Scientist: The target is ribosomal RNA small subunit methyltransferase D from Alcanivoracaceae, possibly just one domain of it: MWRIWPSSVLVRRHHKSFRIRTVGTPVRRKSAVASRGPNRKGGATSKGQVRIIGGERRGHRLQFVDQGGDLRPSSDRMRETLFNWLQFELPGLRVLDLFAGSGVLGAEALSRGAQRAVLVEKKRERAADLKRQLLPLFDDRIEIHTADALQWAGQSALQFDLVFVDPPYDLGLAEPACAALEERGLLAAQAWIYVESRRHAEEPVVPSNWQLHREKSGGDIRARLFRREEI

The starting binder is a nanobody: QVQLVETGGGLVQPGGSLKLSCAASGSISDFFFFGWYRQAPGKQRELVATMTESYPGVSEDSVKGRFTISRDNAKNTVYLQMNSLKPEDTAVYYCNAWIRRGNLQSYWGQGTQVTVSS

Modelled complex:
């Protein structure tokens, strides 16, 4: 008995239509769209910005401090690709950003119509920055937890329709996180799971009931979107 | 029942080395995640090194190049080799393991004190 996704052709057409997103962004794409203005030079060298690409908060910039290079937001292009893949599914979903970092994945999901998002961030100062920046934007639609991702997943009783698994690559955390999500019951019957990893490293193993739905590589990054199959 | 016991802590001069051990009462080949954590006074417990069955041991950036996680399945023991120790490495060090024994379960040791003082 086979479970069938809706046709993948529709998703590709939506993916292609997003190339029009470049209207008014050529200056933005010079990597310093937000940071080329007069305010770029004033911050510490470890400071960075990332912007919300679409939805009700489109154009809003999130600030973050990158201490020693351990914080690496997905590129605008990769985020646009991911949210193109999800554009018809995302409204109304309960979202988990398990390794929140800059918070941009959870924030983008909320901006594009997610019902609620839970963001988990291990560093107290980073979580405080997330609260300061994101609570005014999303109010009671967002929860931010200062916690270790694996321990939080092991203790949570919540269920999610979409989970972002974007850990620091060099700690081997993706496989344990995916196992915990499945085995601790955090995933709805047909949840979406996004897993980001290094392009040229051994790919994190995921539960066998997760069907690969989309994948893309760019730079040093490999992005995989899975659909959970209940069986 | 799995028990984890840390040993090997102690007082060491800056630049010195220590090797921590985490002995398990069950086979460590059953774990799917192992982590060394540390907690300095007044600070959050933080992860310093990880190992999985399929992923080789790696260390957090703050200790990369100085700390190395390894295991010896014959001795049911996981190690943390700590080199070039600094005063900021002073903390209680804990081992954590996630093991499939029917249910997926997380276990912690009681910790071992590491003190680096000049």
């Amino acid at each position: 008995m086979w479970r069938i996704w809706p046709s993948s052709v529709l998703v590709r057409r939506h993916h292609k239509s997003f190339r029009i997103r470049t209207v008014g962004t050529p200056v933005r794409r010079k990597s310093a769209v937000a940071s080329r203005g007069p305010n770029r030079k004033g911050g510490a060298t470890s400071k960075g910005q990332v912007r919300i690409i679409g939805g009700e908060r489109r154009g809003h910039r999130l600030q973050f401090v990158d201490q020693g290079g351990d914080l690496r937001p997905s590129s605008d292009r990769m985020r646009e690709t991911l949210f193109n893949w999800l554009q018809f599914e995302l409204p109304g979903l309960r979202v988990l950003d398990l390794f929140a970092g800059s918070g941009v994945l959870g924030a983008e999901a909320l901006s594009r119509g997610a019902q609620r998002a839970v963001l988990v961030e291990k560093k107290r100062e980073r979580a405080a920055d997330l609260k300061r920046q994101l609570l005014p934007l999303f109010d009671d639609r967002i929860e931010i937890h200062t916690a270790d991702a694996l321990q939080w997943a092991g203790q949570s009783a919540l269920q999610f329709d979409l989970v972002f698994v974007d850990p620091p690559y060099d700690l081997g955390l993706a496989e344990p996180a995916c196992a915990a999500l499945e085995e601790r019951g955090l995933l709805a019957a047909q949840a979406w799971i996004y897993v980001e990893s290094r392009r040229h490293a051994e790919e994190p193993v995921v539960p066998s009931n997760w069907q690969l739905h989309r994948e893309k590589s760019g730079g040093d990054i490999r992005a995989r979107l899975f659909r959970r199959e209940e069986i | 029942q799995v028990q984890l016991v840390e040993t090997g802590g102690g007082l060491v001069q800056p630049g010195g080395s220590l090797k921590l051990s985490c002995a398990a009462s069950g086979s460590i080949s059953d774990f799917f995640f192992f982590g060394w954590y540390r907690q300095a006074p007044g600070k959050q417990r933080e992860l310093v090194a990880t190992m999985t069955e399929s992923y080789p041991g790696v260390s957090e950036d703050s200790v990369k190049g100085r700390f190395t996680i390894s295991r010896d399945n014959a001795k049911n023991t996981v190690y943390l080799q700590m080199n070039s120790l600094k005063p900021e490495d002073t903390a209680v060090y804990y081992c954590n393991a996630w093991i499939r024994r029917g249910n997926l379960q997380s276990y912690w040791g009681q910790g071992t004190q590491v003190t680096v003082s000049s």

Where does it sit?

Colleague: On a largely helical surface with adjoining loops. Target residues L150, L171, L173 and P176 offer nonpolar patches, with charged residues such as E175 and E183 nearby. All three binder CDRs take part, along with some framework, and numbering is sequential along each chain. The structures and outcomes come from a prediction model, so real binding may differ.

Scientist: What does T to Y at position 50 of the binder do?

Colleague: The mutant scores far below the starting design, which remains the baseline. T50, in CDR2, hydrogen bonds to the backbone of target L171, whereas with tyrosine the model cannot place the binder reliably. A large ring probably does not fit so close to the target's main chain.

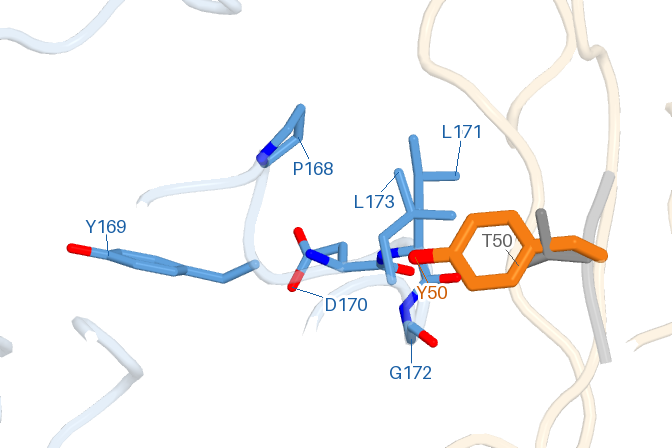
T to Y at position 50, laid onto the earlier pose near target L171, G172 and L173, with the old side chain gray, the new one orange and target residues blue. Each close-up shows one of several predicted models, with close polar atoms joined by dashes; the discussion ignores those that don't recur across predictions.

Scientist: And S to E at position 54, also in CDR2?

Colleague: Predicted affinity is lower. S54 hydrogen bonds to target E175, and the glutamate mutant has no trustworthy docked arrangement. Repulsion between like charges is a plausible cause.

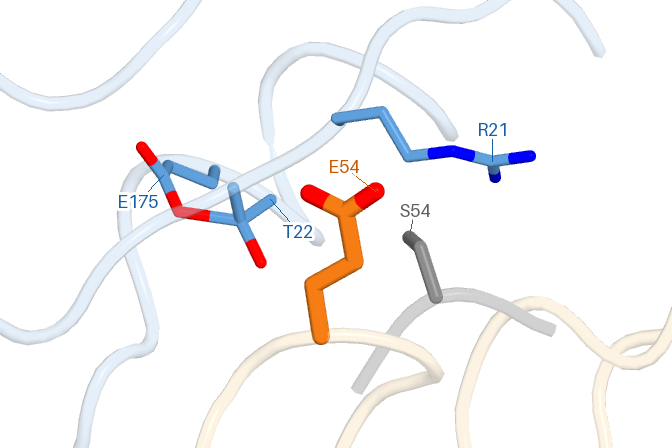
S to E at position 54, with target R21, T22 and E175.

Scientist: What about S to R at position 54?

Colleague: It ranks higher and becomes the baseline. In place of serine's hydrogen bond, arginine forms a salt bridge with target E175 and lies against both that residue and V205. Elsewhere, binder Y37 gains a hydrogen bond to target D148, and binder Y55 meets E175. A long, positive side chain seems to suit this acidic edge of the site.

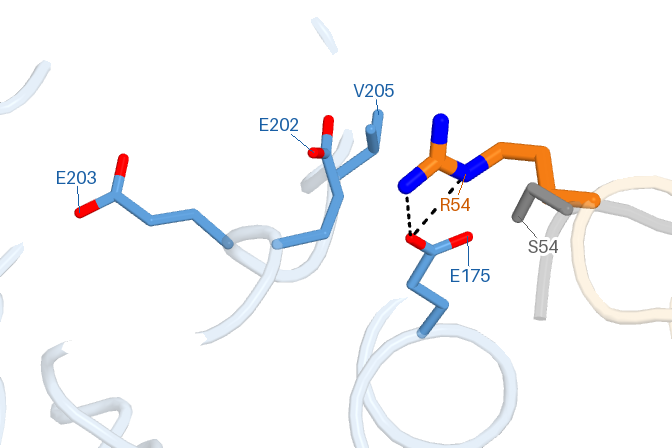
S to R at position 54, with target E175, E202, E203 and V205.

Scientist: Then R to Q at position 54?

Colleague: The predicted effect is strongly negative, so R54 stays. Glutamine gives up the salt bridge and the V205 contact, resting on target E202 instead. The recent gains at binder Y37 and Y55 disappear, with Y55 now against target D170. Together with the serine and glutamate results, this suggests that positive charge matters here and polarity alone is not enough.

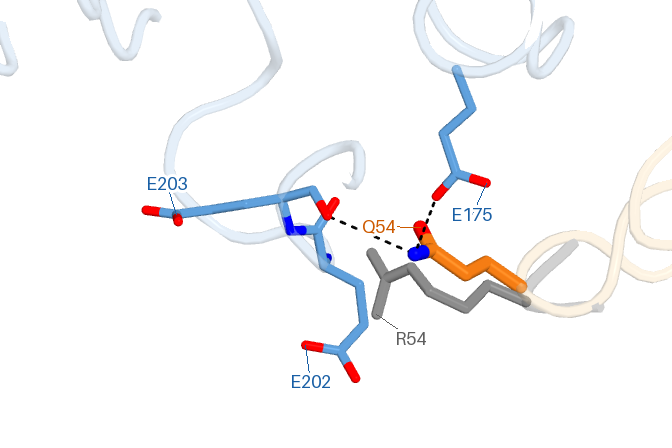
R to Q at position 54, with the old binder laid onto the new pose near target E175, E202 and E203.

Scientist: How does V to A at position 58 fare?

Colleague: It is superior by the score, and the baseline now carries R54 and A58. Valine and alanine both rest against target L171 at this CDR2 position, so the contacts do not explain the gain. Perhaps the smaller side chain lets the loop settle more easily.

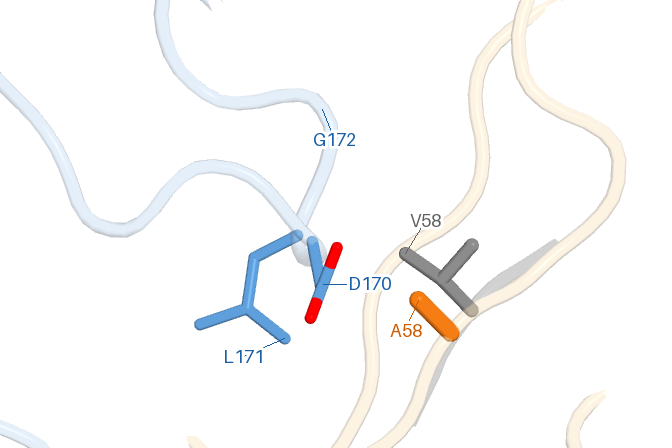
V to A at position 58, with target D170, L171 and G172.

Scientist: In CDR3, what happens with L to Q at position 104?

Colleague: That mutant ranks much lower. L104 nestles against target A179 and E183, while its backbone hydrogen bonds to target R184. Glutamine holds no lasting contact, and the binder shifts. Binder W98 picks up target P176 and binder R100 pairs with E175, but Y37 and L47 in the framework lose target D148 and L173. The nonpolar leucine likely helps hold the whole binder in position.

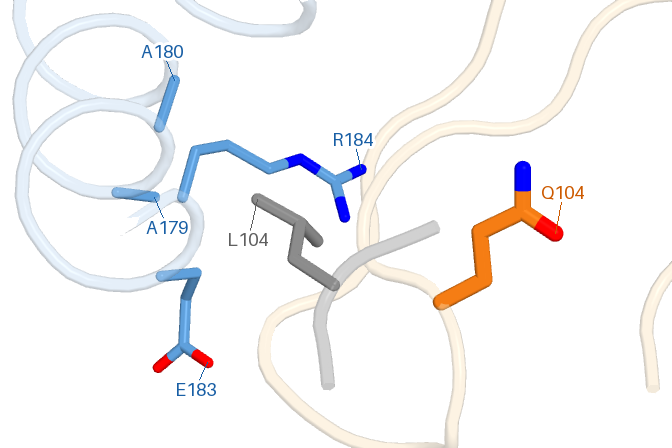
L to Q at position 104, with target A179, A180, E183 and R184.

Scientist: And N to R at position 96?

Colleague: Predicted affinity is far lower. In the baseline, this CDR3 asparagine hydrogen bonds to target Q151. With arginine, the binder's placement becomes uncertain. Although acidic target D148 is nearby, there may be too little room for so long a side chain.

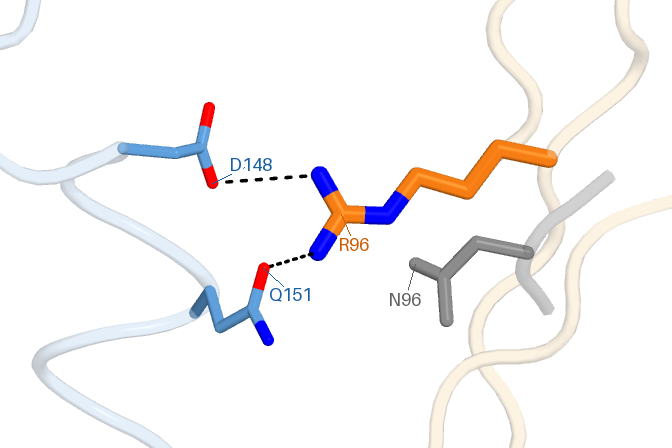
N to R at position 96, with target D148 and Q151.

Scientist: What does F to Y at position 32 do in CDR1?

Colleague: It scores about level with the baseline and is not carried forward. Both rings lie against target E175, P176 and A179. Tyrosine adds a hydrogen bond to the E175 backbone, and binder W98 gains contact with target R184. An added hydrogen bond need not bring a net benefit, possibly because the partners must give up bonds to water.

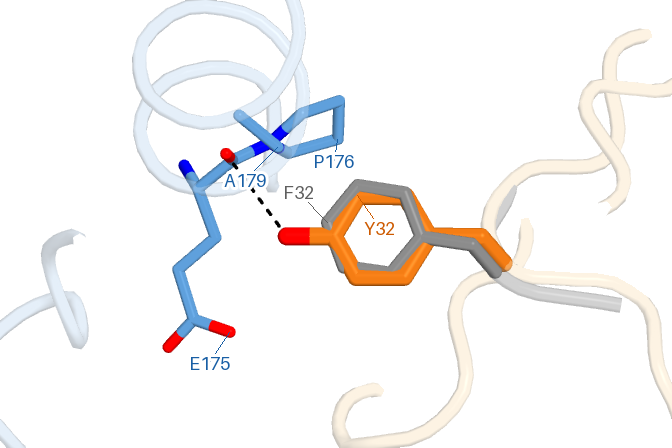
F to Y at position 32, with target E175, P176 and A179.

Scientist: How about R to H at position 100, in CDR3?

Colleague: The mutant is inferior by the score. R100 makes a salt bridge with target E183. Histidine, shorter and mostly neutral, still touches that residue but offers only a hydrogen bond. Binder W98 trades target G154 for P176, while binder F32 and L104 lose target E175 and A179, respectively. Both the missing charge and these rearrangements could contribute.

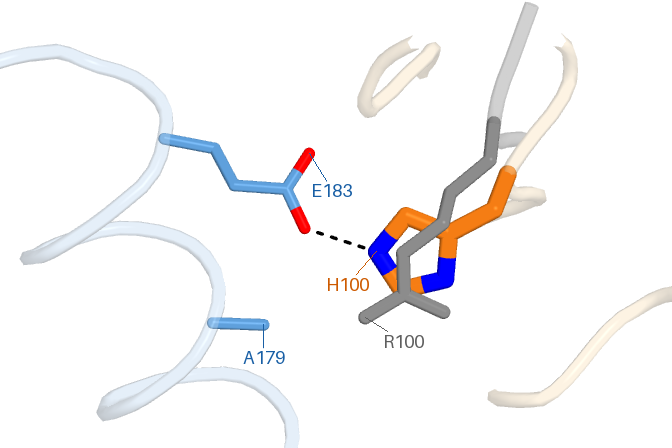
R to H at position 100, with target A179 and E183.

Scientist: And Y to F at position 55, in CDR2?

Colleague: The ranking is essentially unchanged, and Y55 stays. Tyrosine touches target G172 and E175, while phenylalanine keeps only G172. The hydroxyl appears to contribute little.

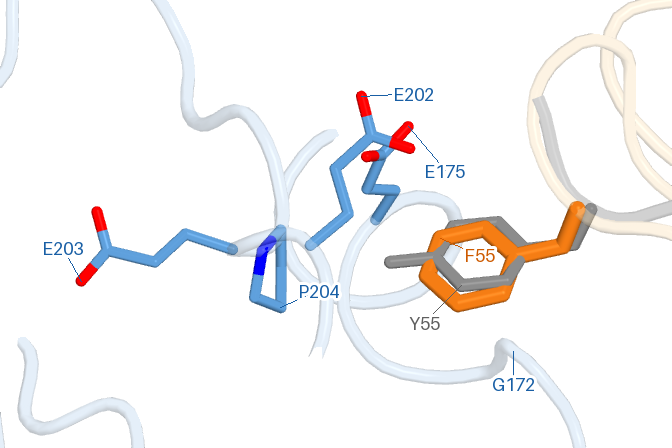
Y to F at position 55, with target G172, E175 and E202 to P204.

Scientist: What follows from W to S at position 98?

Colleague: It scores far below the baseline. This CDR3 tryptophan spreads across target L150, G154 and A180, whereas serine makes no persistent contact. Glycine and alanine leave room on a helix surface for a broad ring, and a small polar side chain presumably leaves that space unfilled.

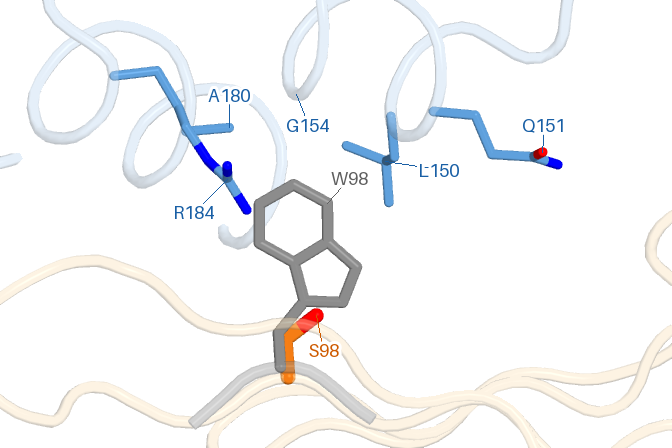
W to S at position 98, with target L150, Q151, G154, A180 and R184.

Scientist: What about R to K at position 100?

Colleague: The predicted effect is negative. Lysine preserves the salt bridge with target E183, but binder W98 loses target G154, as it does with histidine. Charge alone therefore seems insufficient. Arginine's reach and flat guanidinium group may help keep CDR3 in position.

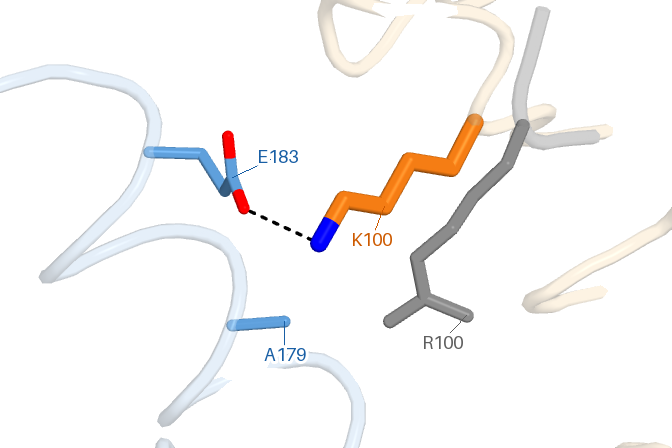
R to K at position 100, with target A179 and E183.

Scientist: And T to Q at position 52, in CDR2?

Colleague: It ranks lower than the baseline. Both side chains sit against target P176, and glutamine adds a hydrogen bond to the backbone of target G172, so the contacts give no clear reason for the drop. The compact, branched threonine may support the loop better.

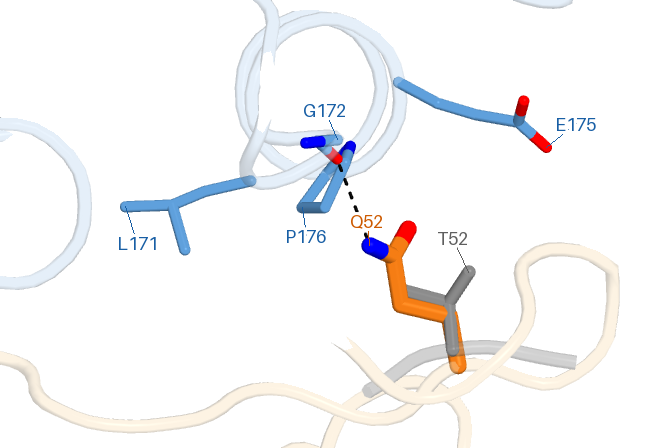
T to Q at position 52, with target L171, G172, E175 and P176.

Scientist: What does F to N at position 32 do?

Colleague: Predicted affinity is higher, and N32 joins R54 and A58 in the baseline. Where phenylalanine lies against target E175, P176 and A179, asparagine merely grazes the last two. Meanwhile, binder W98 reaches target R184, and binder W108 gains a hydrogen bond to target Q151. Removing the ring may let other parts settle closer. The R184 contact is unlikely to be the whole explanation, since the tyrosine mutant gains it too without ranking higher.

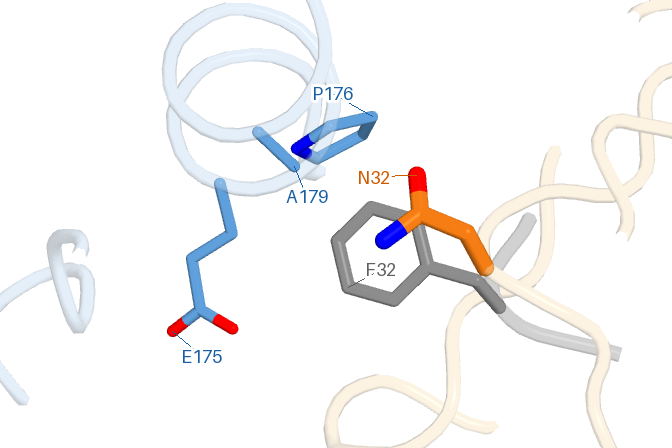
F to N at position 32, with target E175, P176 and A179.

Scientist: And Y to H at position 55?

Colleague: It ties with the baseline, more or less, so tyrosine remains. Y55 here leans on target E175, while histidine touches target G172 instead. Taken with phenylalanine, this suggests the position tolerates different rings.

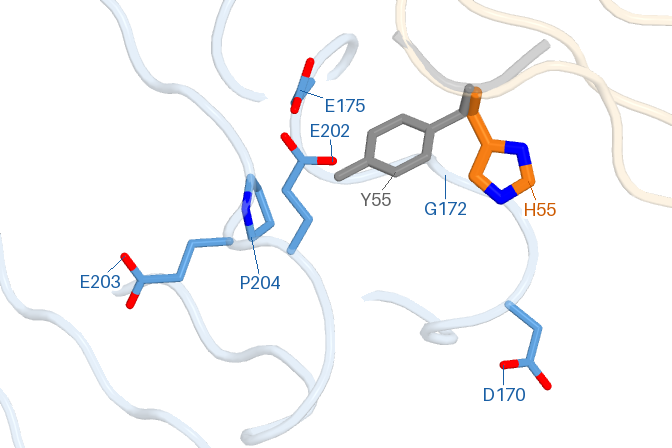
Y to H at position 55, with target D170, G172, E175 and E202 to P204.

Scientist: Which design comes out best overall?

Colleague: The one with three replacements: F to N at position 32, S to R at position 54 and V to A at position 58. It ranks far above the start, and its interface is predicted with confidence. Its sequence is: QVQLVETGGGLVQPGGSLKLSCAASGSISDFNFFGWYRQAPGKQRELVATMTERYPGASEDSVKGRFTISRDNAKNTVYLQMNSLKPEDTAVYYCNAWIRRGNLQSYWGQGTQVTVSS

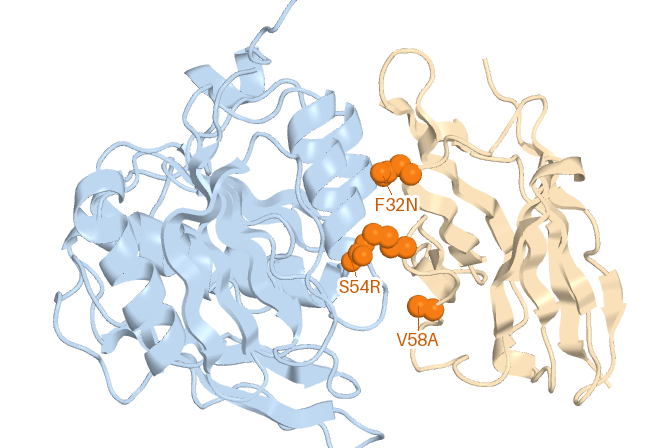
The final complex, with the target pale blue, the binder pale orange and the side chains that differ from the start as orange spheres.

Scientist: So what does this target want from a binder?

Colleague: The predictions favor nonpolar packing flanked by arginines. Binder W98 supplies a broad ring over target L150, G154 and A180, and binder L104 covers target A179 and E183. Binder R100 pairs with target E183, while binder R54 pairs with target E175 and, in the final model, E202.

Compact side chains are favored at binder T50 and A58 beside target L171, T52 against target P176, and N96 at target Q151. Asparagine outranks the rings tested at position 32, and the ring type at 55 matters little. Binder F33, Y37, Q44, L47, S106 and W108 also make contacts, though no mutant tests them.

The predictions argue against bulk at 50 and 96, glutamine at 52, acidic or neutral residues at 54, serine at 98, lysine or histidine at 100, and glutamine at 104. They also caution against assuming that an extra hydrogen bond makes a better design.